Nanobody substitutions against a Bacillaceae DUF1798 family protein

The target is a DUF1798 family protein from Bacillaceae: MTENHQLMEYTTKLLEAVEYALDTFYKVKESGVDKDFYEIVRPFANQIKELNDKWKEMATEWVQKSKPDYLNKIQINTAADHIEIISIQAFFTQTSKKRFLDSAKSVKYILQTLLDALKNETK

The starting nanobody, numbered sequentially along its chain, is: EVQLVESGGGLVQPGGSLTLSCAASGFTISDYEMAWYRQAPGKKRELVAFIYGKSLIGYMDSVKGRFTISRDNAKNSVYLQMNSLRAEDTAVYYCAASETGSPELSWGQGTLVTVSS

All structures and binding outcomes described here are computed predictions, not measurements.

Variant E99G, in CDR3, is predicted to lower affinity relative to the starting design. Binder E99 hydrogen-bonds to target K35 through its backbone. Glycine could make the same bond, but the variant has no reliable placement on the target, perhaps because the loop becomes more flexible.

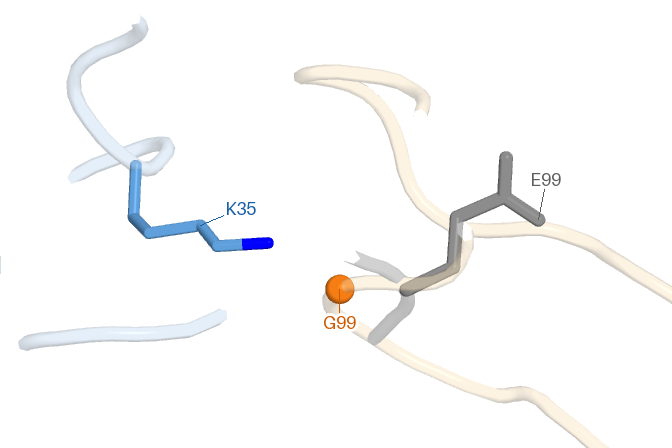
E99G overlaid on the earlier pose beside target K35, with the old side chain gray, the new residue orange and the target's residues blue. These views use one predicted model apiece and draw its polar contacts as dashes; the text counts only contacts that most of the models share.

Together, G53V and S102I are predicted to make a poorer binder. In CDR2, G53 only grazes target Y20, while in CDR3 the backbone of S102 hydrogen-bonds to target K35. Both new side chains are β-branched and may restrict their loops, but the binding mode is uncertain and their effects cannot be separated.

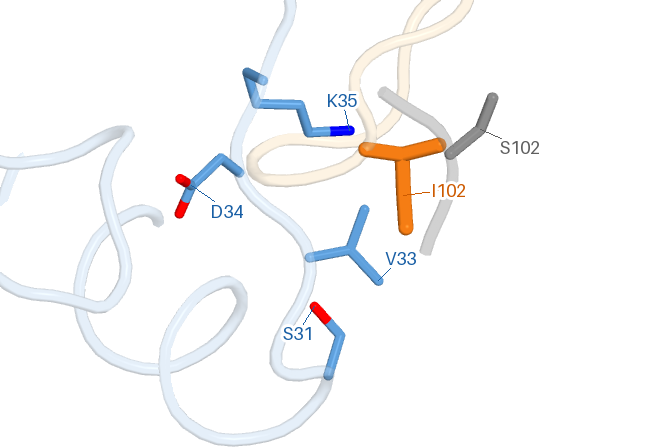
S102I overlaid on the earlier pose, near target S31, V33, D34 and K35.

With L56I, S98N and S102Q, the binder is expected to bind less tightly. Beforehand, L56 in CDR2 rests against target K13, E16 and A17, S98 in CDR3 touches target I40, and S102 makes its backbone bond to target K35. No dependable complex emerges to show which change matters.

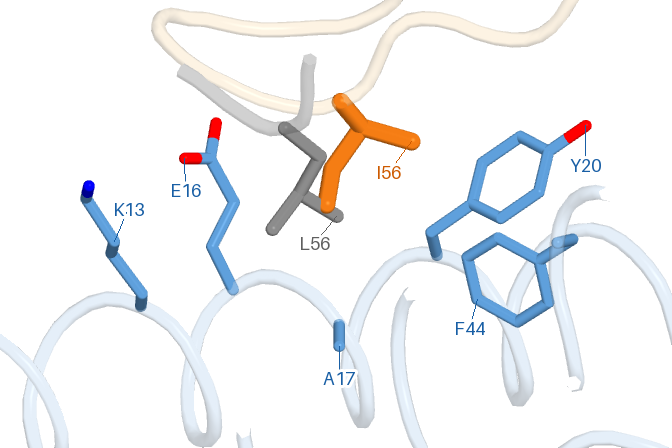
L56I with target K13, E16, A17, Y20 and F44.

For L56I alone, predicted engagement of the target falls sharply. Leucine's fit against target K13, E16 and A17 gives way to an unsettled arrangement. Isoleucine is just as hydrophobic but branches closer to the backbone, which suggests that its shape is the difficulty in these surroundings. The starting design remains the current lead.

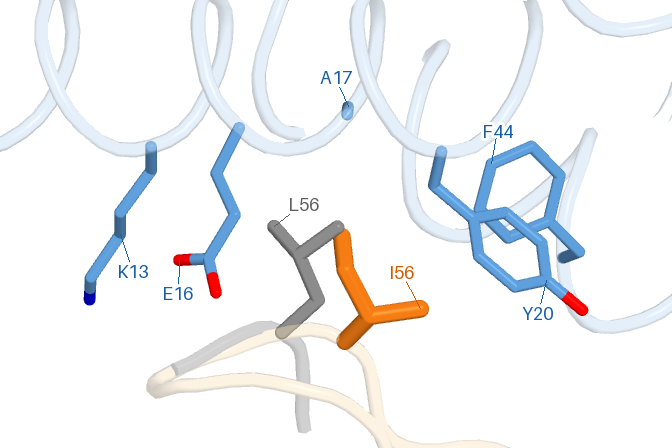
L56I among target K13, E16, A17, Y20 and F44.

Variant S98N is predicted to enhance affinity greatly and becomes the current lead. Asparagine keeps serine's contact with target I40 and adds a hydrogen bond to target K35, plausibly because its amide reaches a little farther than a hydroxyl. The backbone of binder L105 also gains a bond to target E39. There are apparent costs: binder Y37 loses its bond to the target E39 backbone, binder L47 and F50 leave target P43, and binder E104 approaches the similarly charged target D36.

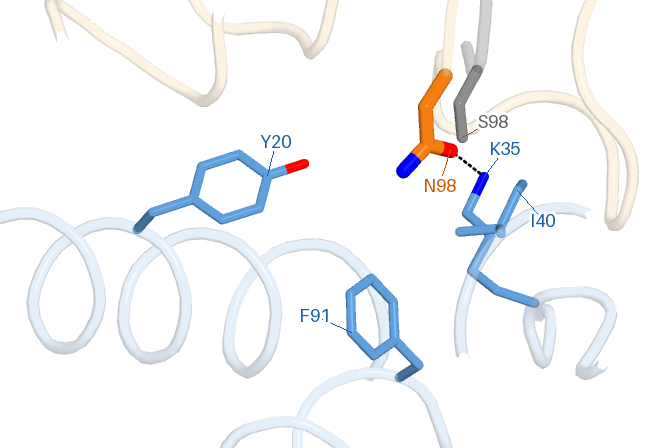
S98N with target Y20, K35, I40 and F91.

Against the current lead, L105Y is predicted to give a much poorer binder. At this CDR3 position, tyrosine, like leucine, lies against target E39 and I40 and bonds to E39 through its backbone. Target E50 gains a salt bridge with binder K64 but also an acidic neighbour in binder D61. These contacts do not explain so large a drop.

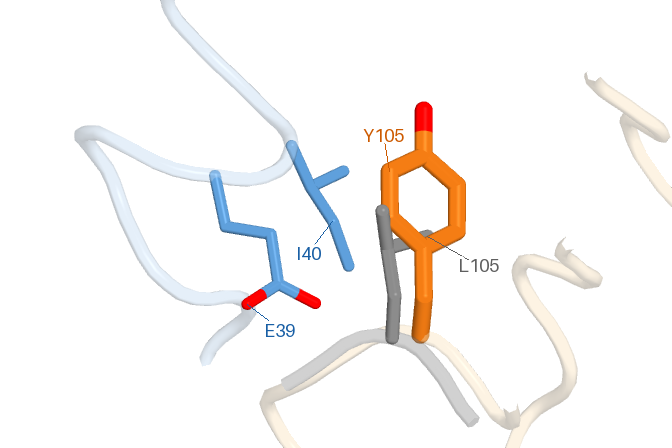
L105Y beside target E39 and I40.

With P103L, the binder is expected to bind far less tightly. P103 in CDR3 sits against target V33 and shares a main-chain hydrogen bond with target D36, whereas the leucine variant cannot be placed with confidence. The proline ring probably holds CDR3 in a shape that matches this target loop.

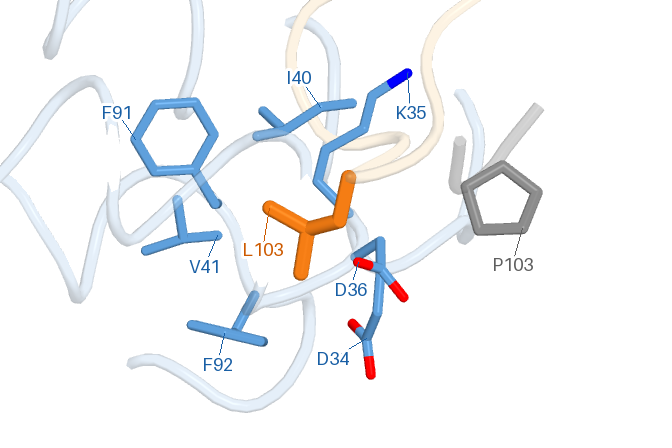
P103L overlaid on the earlier pose, near target D34, K35, D36 and I40.

When L56I, P103R and L105Y are combined, modelled engagement weakens greatly. The original residues touch target K13 and A17, V33 and D36, and E39 and I40, respectively, and no trustworthy contacts can be assigned to their replacements. Losing the proline may contribute, but the other two substitutions have each fared badly alone.

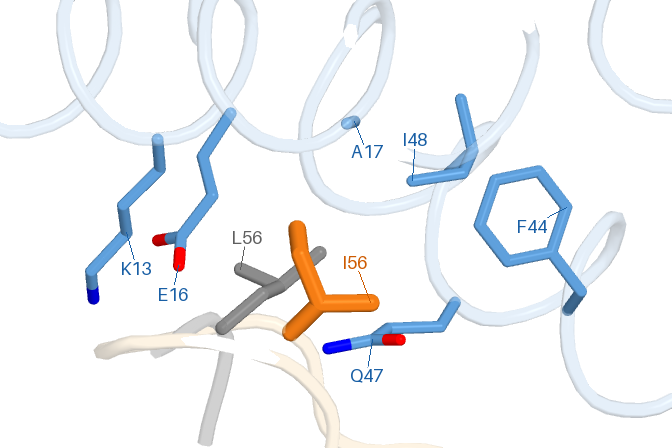
L56I with target K13, E16, A17, F44, Q47 and I48.

Variant E33Y, in CDR1, is computed to lower affinity. Glutamate scarcely reaches target Y20, while tyrosine packs against it, and the framework gains contacts with target E39 and P43. However, binder Y52 leaves target F44, binder N98 leaves target I40, and binder P103 loses its main-chain bond to target D36. The added packing seems not to repay those losses.

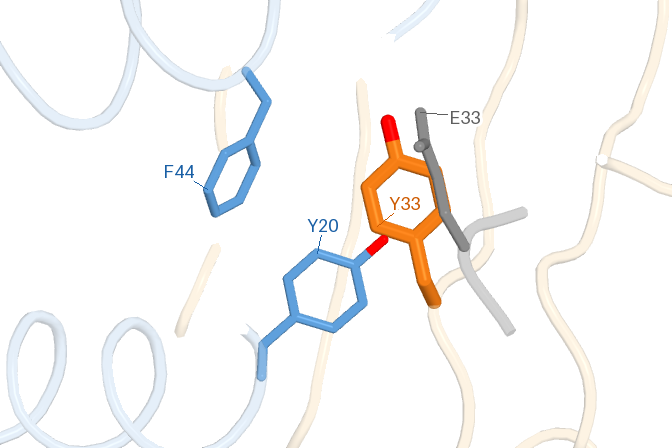
E33Y beside target Y20 and F44.

Compared with the current lead, S55Y is predicted to leave a far poorer binder. The hydroxyl of S55 in CDR2 hydrogen-bonds to target E16, and with tyrosine there is no well-defined complex. Tyrosine carries its hydroxyl at the end of a bulky ring, probably too far out to serve the same partner.

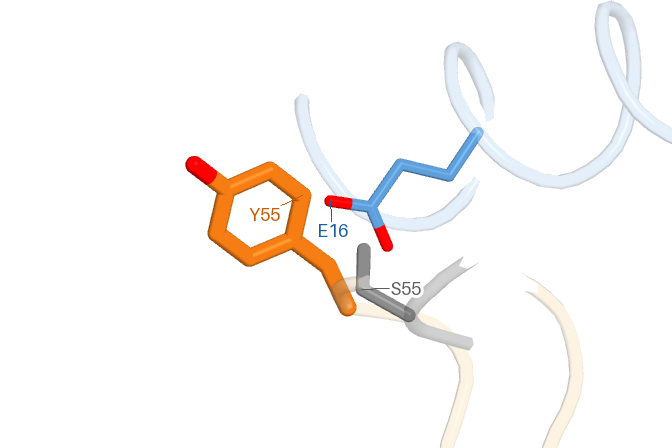
S55Y overlaid on the earlier pose, next to target E16.

With N98Q and L105Y, binding is expected to be much weaker. In the current lead, N98 bonds to target K35, and both N98 and L105 touch target I40. The variant's placement is unreliable. Glutamine's extra methylene may push the amide out of position, although L105Y causes a large drop even without it.

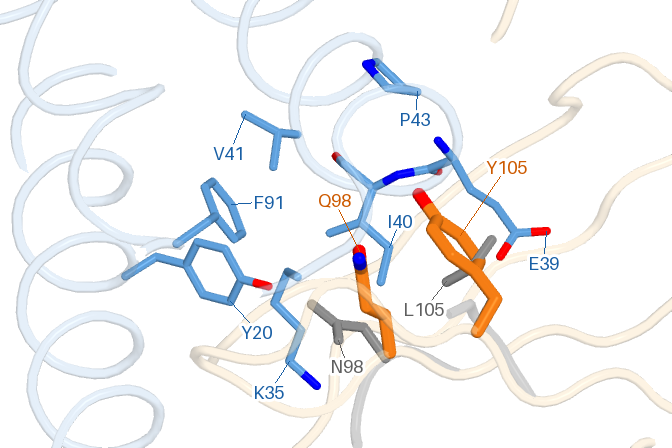
N98Q and L105Y overlaid on the earlier pose, near target Y20, K35, E39 and I40.

Engagement by the E104D variant is predicted to fall steeply. E104 in CDR3 sits near the like charge of target D36, while the shorter aspartate has no consistent partner. The binder shifts, gaining contacts with target Y20 and P43 but losing those from binder Y52, N98 and E99 to target F44, I40 and K35, respectively. Any relief of repulsion appears to be outweighed.

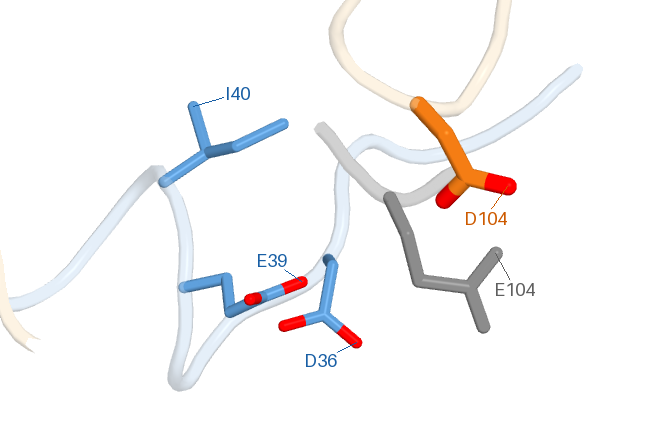
E104D with target D36, E39 and I40.

Variant N98Y is predicted to lower affinity substantially. Asparagine bonds to target K35 while touching I40, and the tyrosine variant finds no convincing fit. A large aromatic ring probably cannot occupy the space that suits a compact amide.

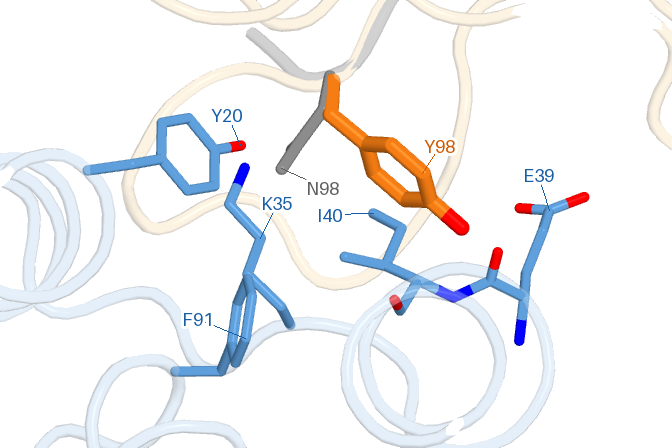
N98Y overlaid on the earlier pose, near target Y20, K35, E39, I40 and F91.

Against the current lead, T100A with L105Y is predicted to give a better binder, and both are carried forward alongside S98N. In CDR3, T100 rests on target K27, whereas A100 makes a backbone hydrogen bond to target S31. Y105 retains leucine's contacts with target E39 and I40. Binder Y52 gains packing and a hydrogen bond with target Q47, though binder D31 nears the acidic target D23. Since L105Y alone does badly in the same background, T100A makes the difference, perhaps by letting the loop settle closer. Its effect without Y105 is untested.

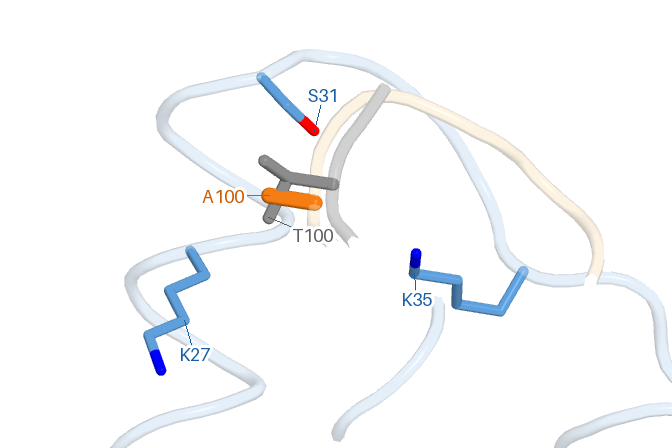
T100A with target K27, S31 and K35.

With Y52A, the binder is expected to bind much less tightly. Y52 in CDR2 lies against target Y20, F44 and Q47 and hydrogen-bonds to Q47. The alanine variant has no clear binding mode, possibly because removing the ring leaves a gap over this aromatic patch that the existing neighbours do not fill.

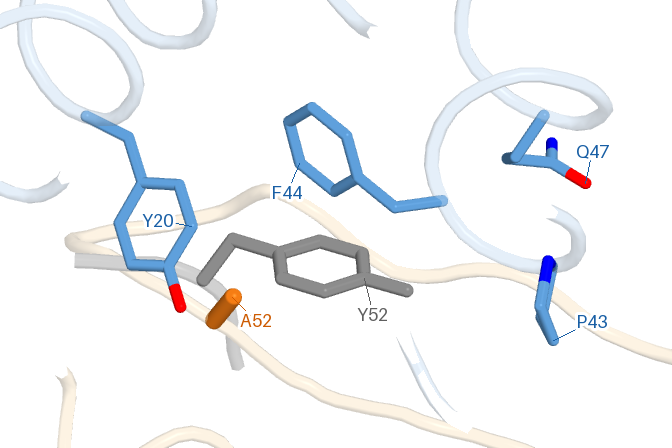
Y52A with target Y20, P43, F44 and Q47.

For E33I, E99G and S102Q together, predicted engagement declines. I33 packs against target Y20, which glutamate hardly touches, and G99 and Q102 preserve the backbone bonds to target K35. Contacts with target E39 and P43 are gained, but binder D31 and Y32 release target K27. That loss may matter, though no single substitution can be blamed.

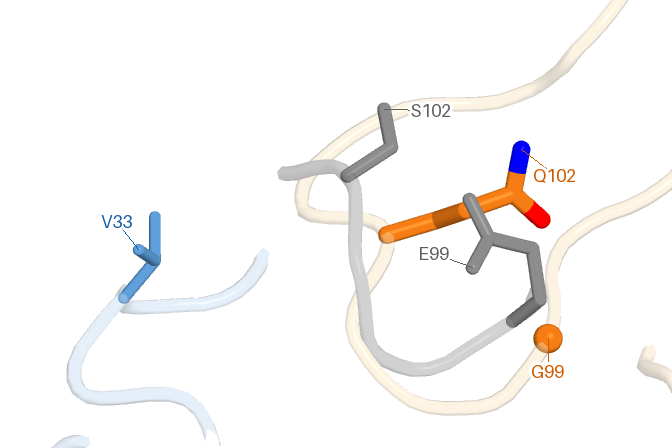
S102Q and E99G with target V33.

Variant L56I, now made in the lead carrying S98N, T100A and L105Y, is predicted to lower affinity greatly. Leucine touches target K13 and A17, and isoleucine again leaves the complex poorly defined. The CDR3 changes apparently do nothing to accommodate its branching in CDR2.

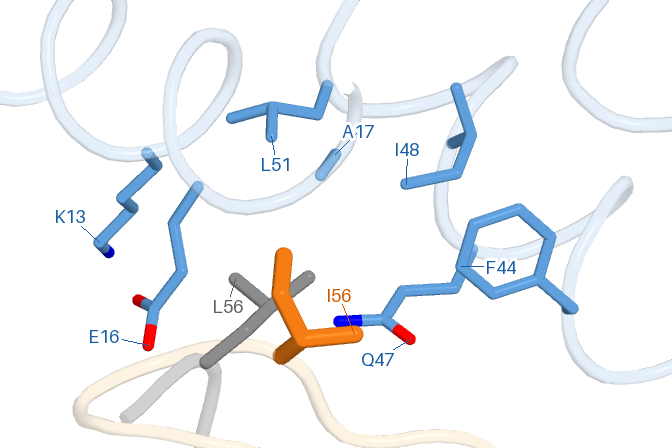
L56I near target K13, E16, A17, F44, Q47, I48 and L51.

Relative to the current lead, N98W with G101L is predicted to make a much poorer binder. N98 here hydrogen-bonds to target Y20 and K35 and touches I40, while G101 only brushes target V33. The variant cannot be positioned reliably. Crowding at binder position 98 would agree with N98Y, but losing the flexible CDR3 glycine could also contribute.

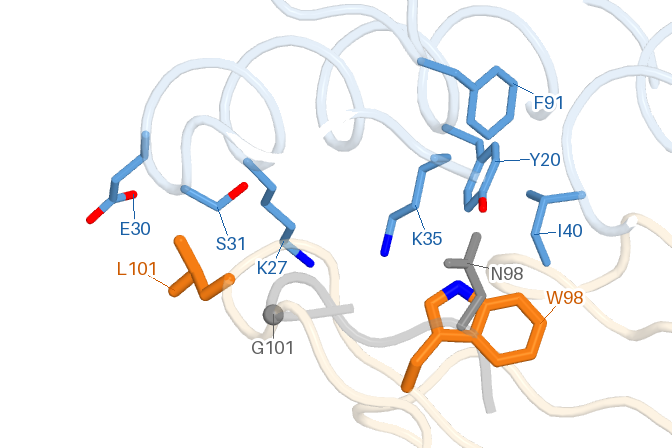
N98W and G101L with target Y20, K27, S31, K35 and I40.

With Y52A, L56I and E104G, the binder is expected to bind more tightly, and this variant becomes the current lead. A52 still touches target Y20 and F44 but gives up Q47. Where L56 meets target K13 and A17, I56 meets A17, F44 and I48, a more hydrophobic set. G104 only skims target E39 and I40, removing an acid that lay against target D36 and E39. Binder L47 and F50 gain packing with target P43, and F50 also with target F44, while binder A100 loses its bond to target S31.

Y52A and L56I each fare very badly alone in the same background, so their effects depend on context. Removing the ring may make room for isoleucine, and E104G may relieve charge repulsion, but no variant separates these explanations.

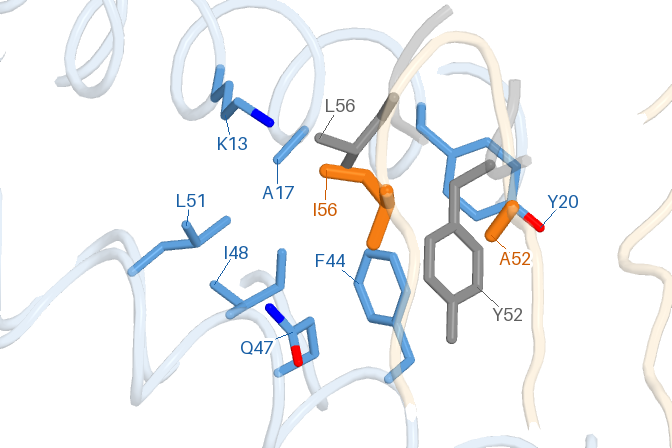
L56I and Y52A with target A17, Y20, F44, Q47 and I48.

The best design overall carries Y52A, L56I, S98N, T100A, E104G and L105Y. Its interface is modelled with confidence, and it is predicted to bind far better than the starting nanobody.

Its sequence is: EVQLVESGGGLVQPGGSLTLSCAASGFTISDYEMAWYRQAPGKKRELVAFIAGKSIIGYMDSVKGRFTISRDNAKNSVYLQMNSLRAEDTAVYYCAANEAGSPGYSWGQGTLVTVSS

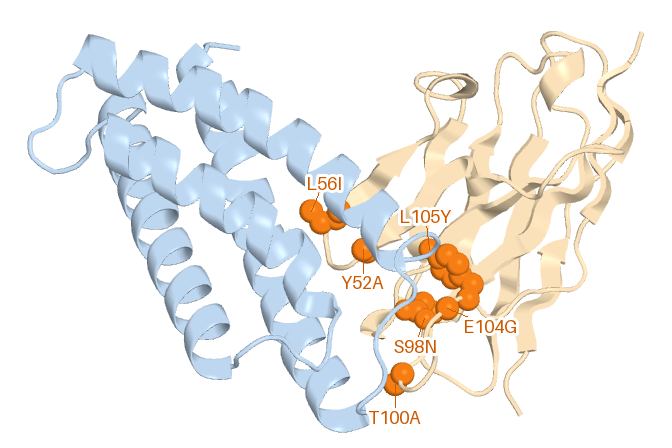
The whole final complex, with the target pale blue, the binder pale orange and side chains that differ from the start as orange spheres.

The predictions favor a binder that holds the target's V33 to E39 loop and the adjoining I40 with CDR3. Binder position 98 does best with asparagine, a compact amide that bonds to target K35 while touching I40. Binder positions 99, 102, 103 and 105 hydrogen-bond through their backbones, so loop shape probably matters as much as side-chain chemistry. Proline is favored at 103, and tyrosine at 105 succeeds only alongside alanine at 100.

On the target's helices, the predictions favor hydrophobic cover from binder positions 47, 50, 52 and 56 over target A17, Y20, P43, F44 and I48. Positions 52 and 56 are best considered together: tyrosine with leucine or, in the design that also has G104, alanine with isoleucine. Polar contacts border this patch, from the small hydroxyl of binder S55 to target E16, the binder I57 backbone to target Q47, and binder K64 to target E50.

The predictions disfavor bulky rings at binder positions 55 and 98, replacing P103, and extra packing at position 33 that comes at the cost of other contacts. An acid at 104 faces target D36 and E39 and is absent from the best design, but merely shortening it to aspartate is strongly disfavored.